# Residue by residue: a minibinder on a phage tail assembly protein

The target is a phage tail assembly protein from Halomonas, possibly one domain of it.

Target sequence: MTAKTEANAVEQVTQAATQPATAPGVPTKNVELDTPIKRGKTDITEINVRKPLSGALRGVALVDLLNMDTRSLQKVLPRITEPALTEADCRELDPADLLQLGTAVSNFLLGKRAEG

Starting design, the first reference: SESAAMESVRAIAENPAAYSATEIVRALAEFFATRDSESLSKLPKEEIRYLLKLYDRLERDESKVPKRRRESVEVARNILRILAAARADDDDD

Backbone model:
């Protein structure tokens, strides 16, 4: 059945939050960008932010992330975004998009549930 | 750019009705994007009050704030409320 599940795979993609193959289990938050990031021929129009685990937070103070400190966000976001942002991408983000991504991080740190 | 962002906030705070909810959300985002934790912790009380006035306007017009931005608006407002409380020896009583 799973091998014949292309239709189910399509449904699974549309309901990704309900599937996982025991897979990551790490909560994620989808963030739509006001200003797409250019990547060659394609544009990144949305970013999935993973809940940062202790390894992703190394070298960064939690209080700085909770205050939306831009330097701290620029260090953490590359570690927890999909597609992965570079630090250069983070420095060039639209301010509204940076705040939205920082909000996703802050909510994870405060224990709030992710909402896509 | 910090002073330019704050000047925009001040202009809106002086005449909020002249600006759309989207314009206010954007001005607030610009404000936060130009500052780090240290500069936020040093904001004068008056500047915090201007910022909170913009958030009060957004609360009154919540339906006109894009749905995807409402959560970030709330989180940013809470940062300012905490800062205001920290500054307000006279205001917290």
């Amino acid at each position: 059945m799973t091998a014949k599940t292309e239709a189910n795979a399509v449904e699974q993609v549309t309901q990704a939050a309900t599937q996982p193959a025991t897979a990551p289990g790490v909560p994620t938050k989808n963030v739509e960008l006001d200003t797409p990031i250019k990547r060659g021929k394609t544009d990144i129009t949305e970013i999935n932010v993973r809940k940062p685990l202790s390894g992703a937070l190394r070298g960064v103070a939690l209080v700085d992330l909770l205050n939306m400190d831009t330097r701290s966000l620029q260090k953490v976001l590359p570690r927890i975004t999909e597609p992965a942002l570079t630090e250069a991408d983070c420095r060039e983000l639209d301010p509204a998009d940076l705040l939205q991504l920082g909000t996703a991080v802050s909510n994870f740190l405060l224990g709030k549930r992710a909402e896509g | 750019s910090e002073s330019a962002a704050m000047e925009s906030v001040r202009a809106i705070a002086e005449n909020p009705a002249a600006y759309s909810a989207t314009e206010i959300v954007r001005a607030l985002a610009e404000f936060f994007a130009t500052r780090d934790s240290e500069s936020l912790s040093k904001l004068p009380k008056e500047e915090i009050r201007y910022l909170l006035k913009l958030y009060d306007r957004l609360e009154r017009d919540e339906s006109k704030v894009p749905k995807r931005r409402r959560e970030s608006v709330e989180v940013a407002r809470n940062i300012l409320r905490i800062l205001a409380a920290a500054r307000a020896d006279d205001d917290d009583d």

The structures and the binding outcomes below all come from a structure prediction model; none has been measured in an assay.

## Helix 2 against P95

The first mutant carries one substitution, E to G at position 30, in helix 2 of the binder. It is predicted to impair binding severely, and the reference stands. In the reference, E30 lies against the target's P95. The mutant gets no trustworthy placement, so its new contacts can't be read. A likely reason is that glycine has no side chain to cover the proline.

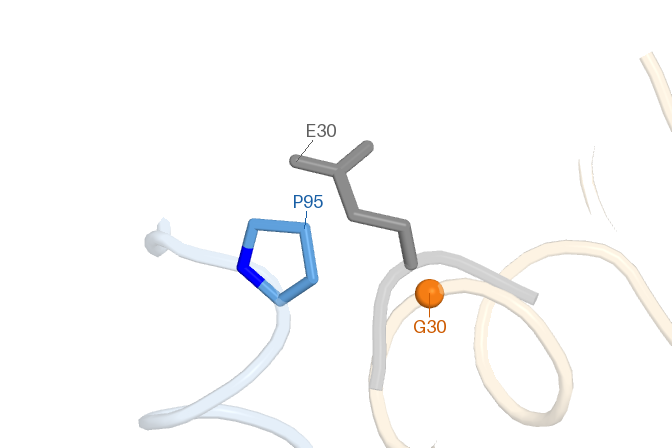
E to G at position 30, with the old residue in gray, the new one in orange and the target's P95 in blue. In every panel, a dashed line is a polar contact in that particular model; a bond that most other predictions lack is treated as absent in the text.

## Helix 5, from T103 to N67

The next mutant has two substitutions in helix 5: E to R at position 71 and I to E at position 79. The result is a large predicted loss, so neither is kept. Binder E71 forms a salt bridge with the target's K29, hydrogen-bonds to N107 and rests on T103, while I79 packs against N67. The model finds no dependable pose for the pair. Arginine at 71 would probably repel K29, since both are positively charged, but the two edits can't be separated.

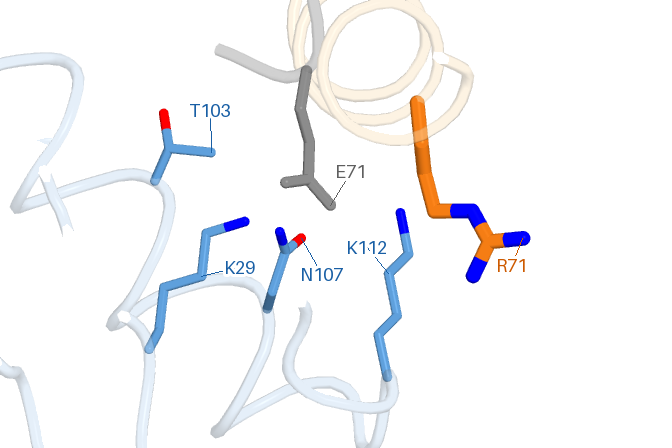
E to R at position 71, laid onto the earlier design's pose, near the target's K29, T103, N107 and K112.

Three substitutions come together next: E to L at position 30, R to A at position 35 (in the loop after helix 2) and I to M at position 79. The mutant underperforms by a wide margin in silico, and the reference is unchanged. E30 and I79 had been touching the target's P95 and N67, while R35 only grazed M68 and T70. With no reliable pose for the mutant, the contacts don't explain the size of the loss or say which edit matters most.

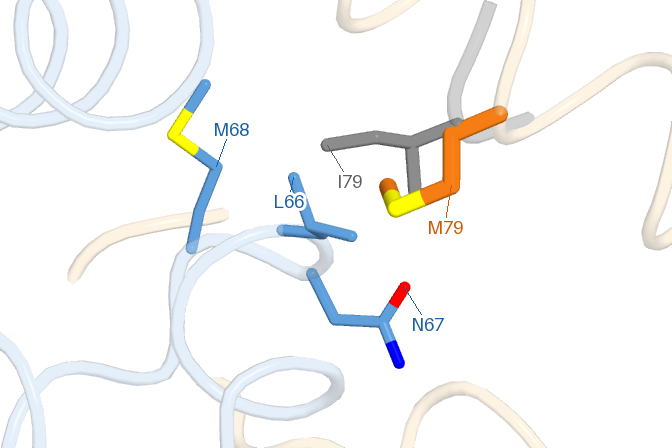
I to M at position 79, with the target's L66, N67 and M68.

## Helix 3 over N67 and D69

Here a single substitution, L to R at position 40, changes helix 3. The mutant is expected to be a stronger binder and becomes the new reference. L40 packed on the target's N67; R40 instead uses its side chain to hydrogen-bond to the backbone of N67. Nearby, binder S37 gains a hydrogen bond to D69, and I79 now also reaches M68. A polar, charged side chain probably suits this polar spot better than a greasy one.

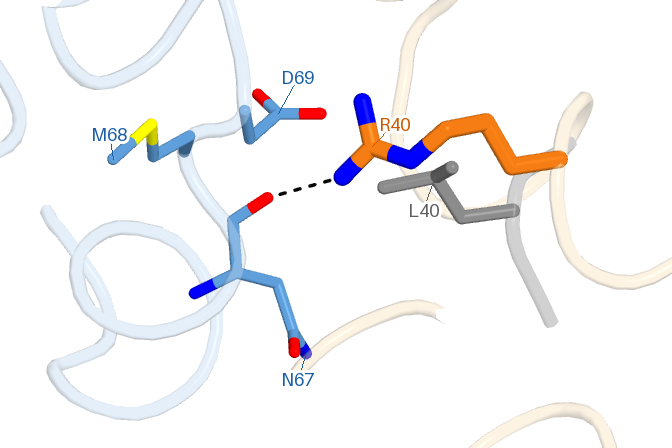
L to R at position 40, with the target's N67, M68 and D69.

With R40 in place, the next mutant combines S to A at position 37, R to K at position 40 and R to M at position 68. Binding is predicted to be greatly impaired, and all three are dropped. In the reference, S37 hydrogen-bonds to the target's D69 through both side chain and backbone, R40 holds the backbone of N67, and R68, in helix 5, makes salt bridges with E32 and D34. The mutant's pose is too uncertain to interpret. Methionine has no charge to offer E32 and D34, which may be part of the problem.

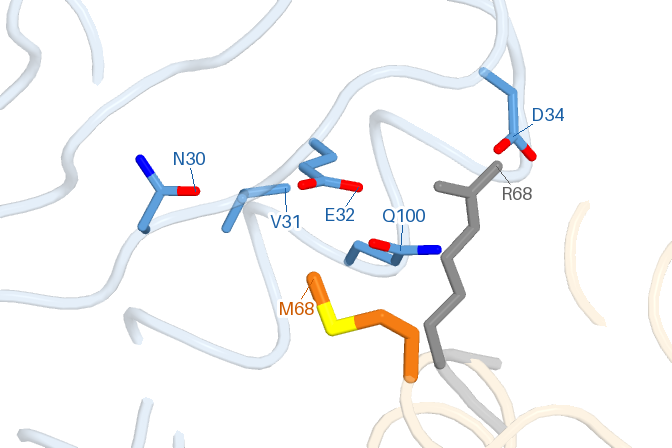
R to M at position 68, near the target's N30, V31, E32, D34 and Q100.

## Between helix 2 and helix 5

Two substitutions follow, A to Y at position 33 and R to Q at position 68. Another large predicted loss results, and the reference stays. A33 is a small helix 2 residue lying on the target's P95, and R68 again supplies the salt bridges to E32 and D34. No confident arrangement emerges for the mutant. Glutamine is polar but uncharged, so it can't replace those salt bridges; tyrosine's bulk may also matter, and the trial doesn't separate the two.

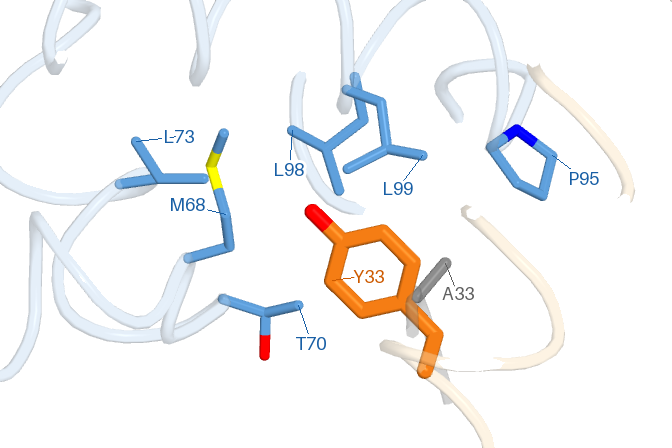
A to Y at position 33, with the target's M68, T70, L73, P95, L98 and L99.

Position 76, in helix 5, has no steady target contact in the reference. Changing it alone, A to L, gives a mutant expected to be a weaker binder, by a clear but not extreme margin, and it is not adopted. L76 does pack on the target's M68 and L99, and R40 gains a hydrogen bond to the backbone of M68. Yet binder residues F32 and S72 both lose their packing on L99. The larger leucine may be crowding out its neighbors.

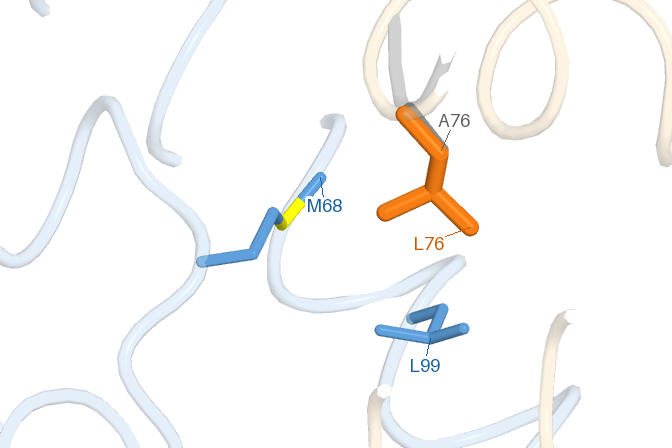
A to L at position 76, beside the target's M68 and L99.

The following mutant pairs D to T at position 36, in the loop before helix 3, with R to H at position 69, in helix 5. It outperforms the reference in silico and replaces it. D36 sat close to the target's D69, two like charges; T36 packs on R71 instead. R69 had salt bridges to D34 and D97 and a hydrogen bond to the backbone of A96, whereas H69 keeps a hydrogen bond to D34 and packs on D34, A96 and Q100. Relief of the repulsion at D69 is a plausible contributor, but neither edit is tested alone.

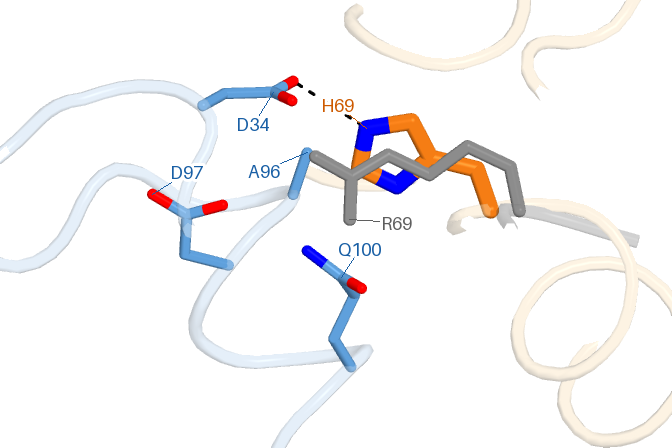
R to H at position 69, with the target's D34, A96, D97 and Q100.

## Around T70 and L99

Back in helix 2, the next mutant changes F to L at position 32 and A to S at position 33. It is predicted to bind far less well, so the reference holds. F32 packs on the target's M68 and L99, and its backbone hydrogen-bonds to T70; L32 only grazes T70 and L99. S33 still touches P95 but loses its own backbone hydrogen bond to T70. Leucine lacks the broad aromatic ring of phenylalanine, which may leave M68 and L99 poorly covered.

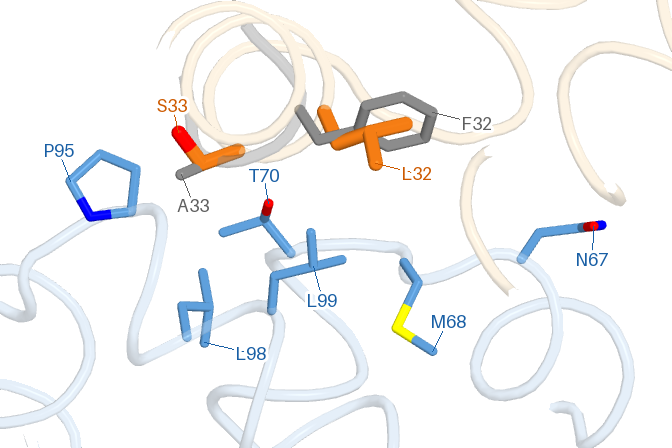
F to L at position 32 and A to S at position 33, near the target's N67, M68, T70, P95, L98 and L99.

Now three polar or charged contacts change at once: S to Y at position 37, R to T at position 40 and R to S at position 68. The predicted loss is large, and nothing carries forward. S37 had bonded to the target's D64 and D69, R40 to the backbone of N67, and R68 to E32 and D34. The model can't place the mutant with any assurance. Losing two positive charges beside an acidic stretch of the target probably hurts, though the share of each edit is unknown.

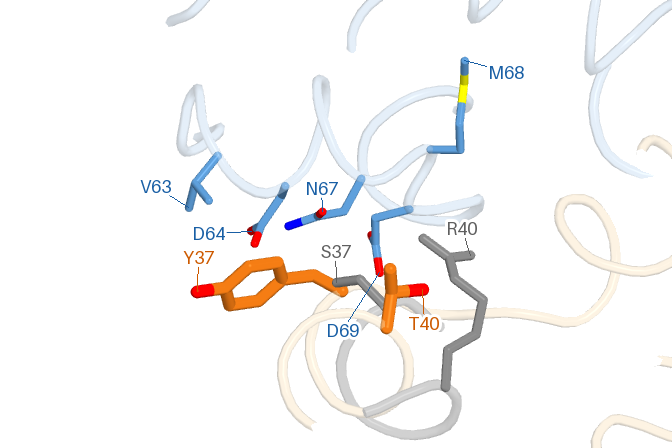
S to Y at position 37 and R to T at position 40, with the target's V63, D64, N67, M68 and D69.

## Helix 5 revisited

E to F at position 71 and I to V at position 79 make up the next mutant. In silico it falls far behind the reference, which remains in place. F71 packs on the target's T103, N107 and A114, a broader contact than E71 had, but the hydrogen bond from E71 to N107 is gone. V79 still packs on N67 but no longer reaches M68. The smaller valine may account for that gap; the pair doesn't reveal which change costs more.

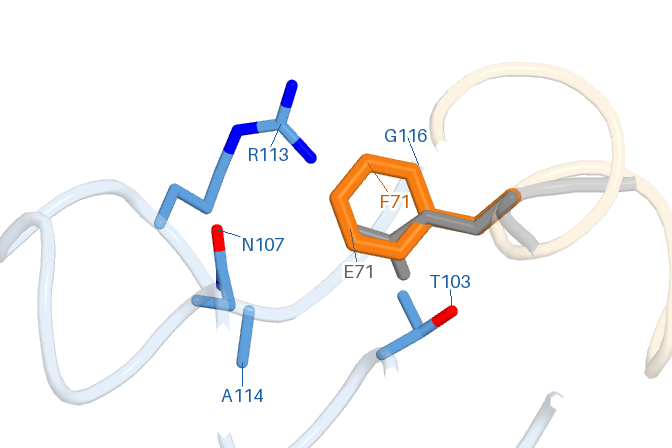
E to F at position 71, with the target's T103, N107, R113, A114 and G116.

Leucine then enters helix 5 at three places: H to L at position 69, A to L at position 76 and I to L at position 79. This mutant is expected to be a much weaker binder, and the reference is retained. L69 keeps only its packing on the target's Q100, losing D34 and A96. L79 touches N67 and M68 just as I79 did. L76 packs on L99, while binder F32 loses both L99 and its backbone hydrogen bond to T70. As with the single A76L mutant, a large residue at 76 may be displacing F32.

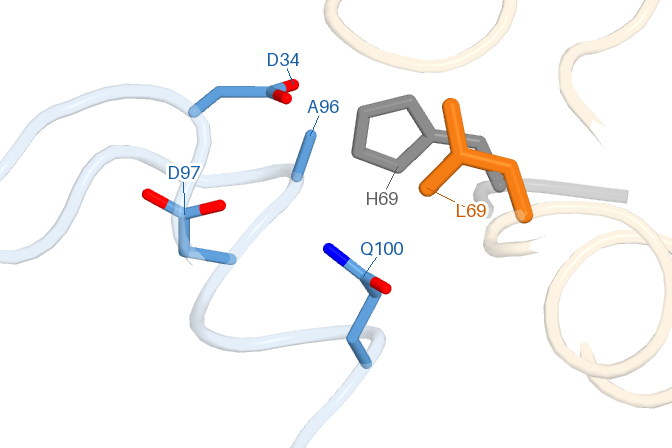
H to L at position 69, near the target's D34, A96, D97 and Q100.

In the next mutant, R to L at position 40 is joined by E to L at position 71. The prediction is a severe loss, and R40 and E71 stay. L40 packs on the target's N67 but gives up the hydrogen bond to its backbone; L71 packs on T103 and N107 but gives up the hydrogen bond to N107. Elsewhere, S37 loses a bond to D69 and F32 loses its backbone bond to T70. Leucine's nonpolar side chain can't form the polar contacts it replaces, a likely cost at both sites.

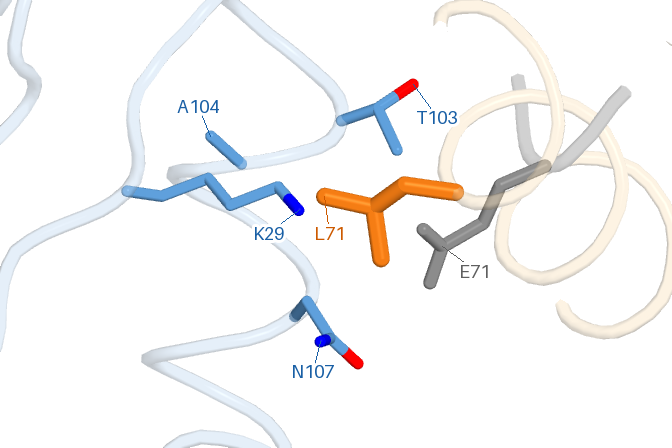
E to L at position 71, with the target's K29, T103, A104 and N107.

## The edges of the site and the loop

Three substitutions spread across the interface: R to K at position 26, R to Y at position 35 and I to V at position 79. Binding is predicted to be impaired, plainly though less drastically than in many mutants above, and the reference stays. R26, in helix 2, bridges the target's D34 and D94, while K26 keeps only D94. Y35 has no steady contact, and V79 again loses M68. Valine's smaller size may matter here, but the three effects are tangled.

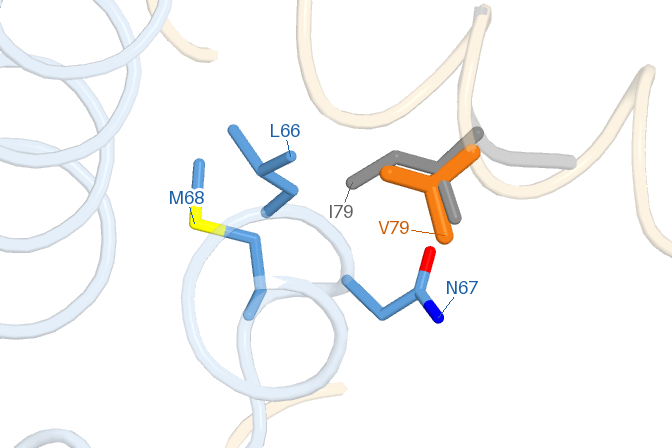
I to V at position 79, with the target's L66, N67 and M68.

Another helix 2 and loop combination has F to L at position 32, A to V at position 33 and R to L at position 35. It underperforms heavily in silico and is set aside. L32 barely meets the target's L99 and loses its backbone bond to T70. V33 keeps its contacts and adds L98, so extra packing there doesn't rescue the mutant. R68 also loses its salt bridge with E32. The missing aromatic ring at 32 is again a reasonable suspect, not a proven one.

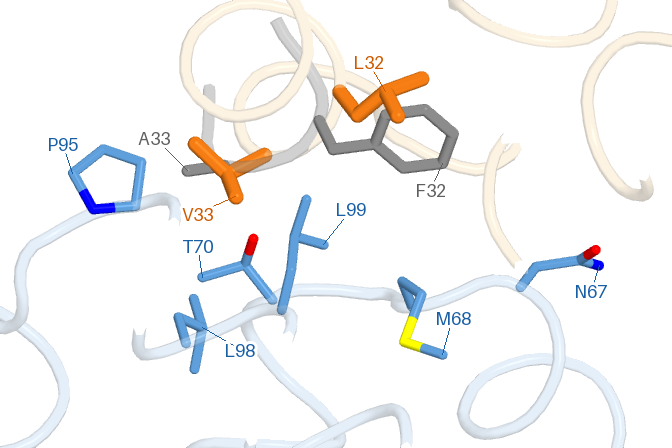
F to L at position 32 and A to V at position 33, with the target's N67, M68, T70, P95, L98 and L99.

## Helix 2 and its neighbors

A to I at position 29 is tested alone, in helix 2. The predicted loss is large, and A29 remains. I29 keeps the alanine's packing on the target's P95 and A96 and adds L99. However, the backbone hydrogen bonds from binder residues 32 and 33 to T70 both disappear. Isoleucine is probably too bulky for this close contact.

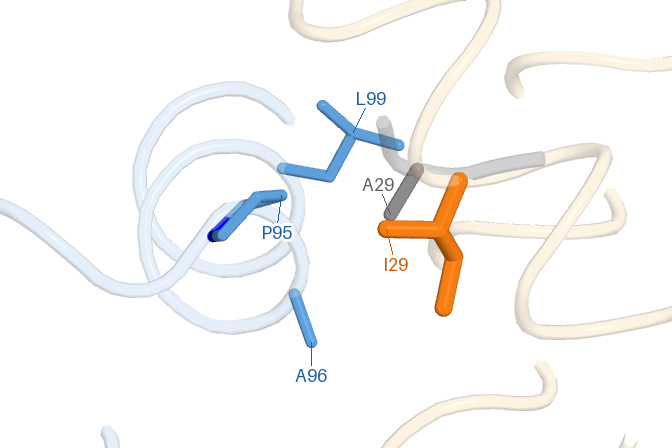
A to I at position 29, near the target's P95, A96 and L99.

The next mutant combines F to Y at position 32, E to D at position 71 and A to S at position 76. It shows a predicted gain and becomes the reference. Y32 keeps its packing on the target's L99 and its backbone bond to T70, though it leaves M68. D71 loses the bond to N107 and only brushes T103, and S76 stays on the fringe of M68 and L99. Binder S72 regains packing on T103. These contacts don't clearly explain the gain, and no single edit can be credited.

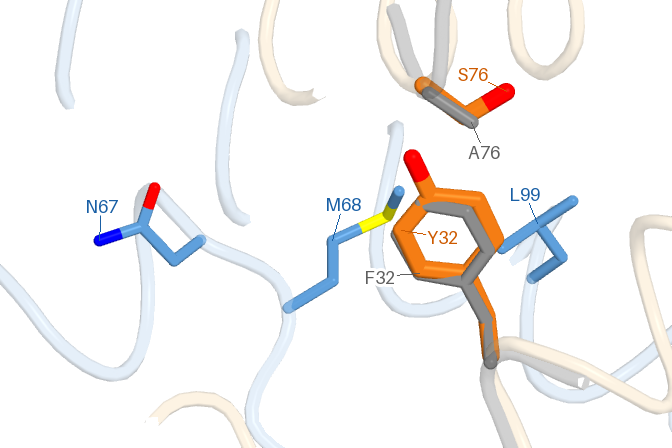
F to Y at position 32 and A to S at position 76, beside the target's N67, M68 and L99.

## Helix 5 beside D34, and helix 4

H to L at position 69 now appears alone. Predicted binding is essentially unchanged, and H69 is kept. L69 loses the hydrogen bond to the target's D34 and packs only on Q100, while binder S72 gains a hydrogen bond to T103. That new bond may offset the lost one.

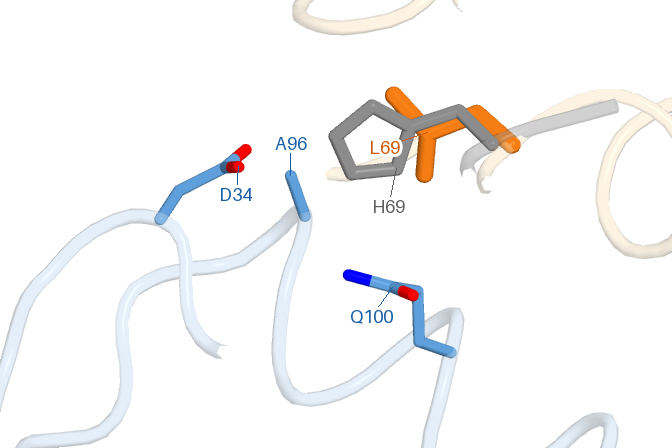
H to L at position 69, with the target's D34, A96 and Q100.

Finally, E to R at position 62 alters helix 4. The mutant performs on a par with the reference in silico and is not carried forward. Neither E62 nor R62 has a steady target contact, so even a reversed charge probably has little to act on.

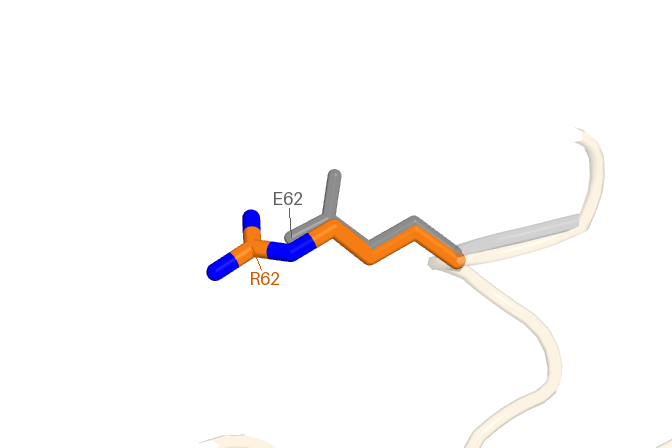
E to R at position 62, with no target residue close enough to be drawn.

## The resulting design

The best design is therefore the mutant with Y32, D71 and S76, built on the earlier R40, T36 and H69. It is predicted to outperform the starting design by a wide margin.

Final design: SESAAMESVRAIAENPAAYSATEIVRALAEFYATRTSESRSKLPKEEIRYLLKLYDRLERDESKVPKRHRDSVEVSRNILRILAAARADDDDD

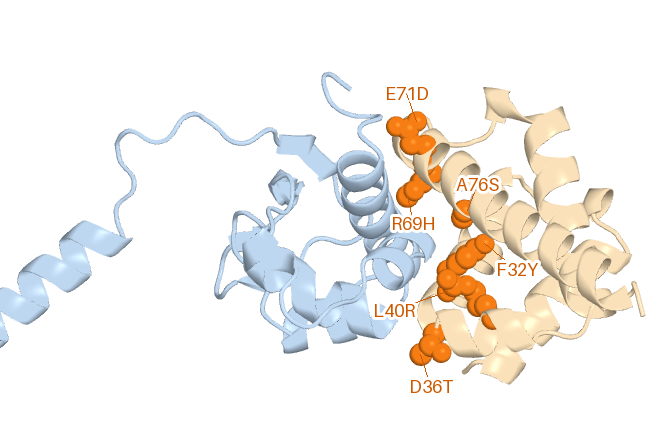
The whole final complex, with the target in pale blue, the binder in pale orange and the side chains that differ from the start as orange spheres.

## What this target wants from a binder

The predictions favor a snug helix 2 against the target's P95, T70 and L99. Position 29 should stay small, since isoleucine alone brings a large predicted loss. Position 33 probably should too, although its larger replacements were always tested with other edits. Position 32 appears to need an aromatic residue: tyrosine sits in a winning combination, leucine in two losing ones. At position 30, glutamate is favored over glycine.

Beside the target's acidic residues, the predictions favor positive or polar side chains. R68 faces E32 and D34, and every mutant that replaced it lost heavily, always alongside other edits. R26 near D94 and S37 near D64 and D69 look worth keeping on similar, unisolated evidence. A negative charge near D69 is best avoided. R40 has firmer support, because leucine to arginine was tested alone and gained.

Along helix 5, position 76 should be small, and position 79 seems best left as isoleucine, though it was never changed alone. Position 71 seems to favor an acidic residue: arginine, phenylalanine and leucine all appear in losing mutants, aspartate in a winning one. Position 69 is more forgiving, and position 62 lies outside the contact area.

The broader lesson is that added contact is not always added predicted binding. Larger side chains at positions 29 and 76 touch more of the target, yet cost their neighbors' contacts and the predicted binding with them.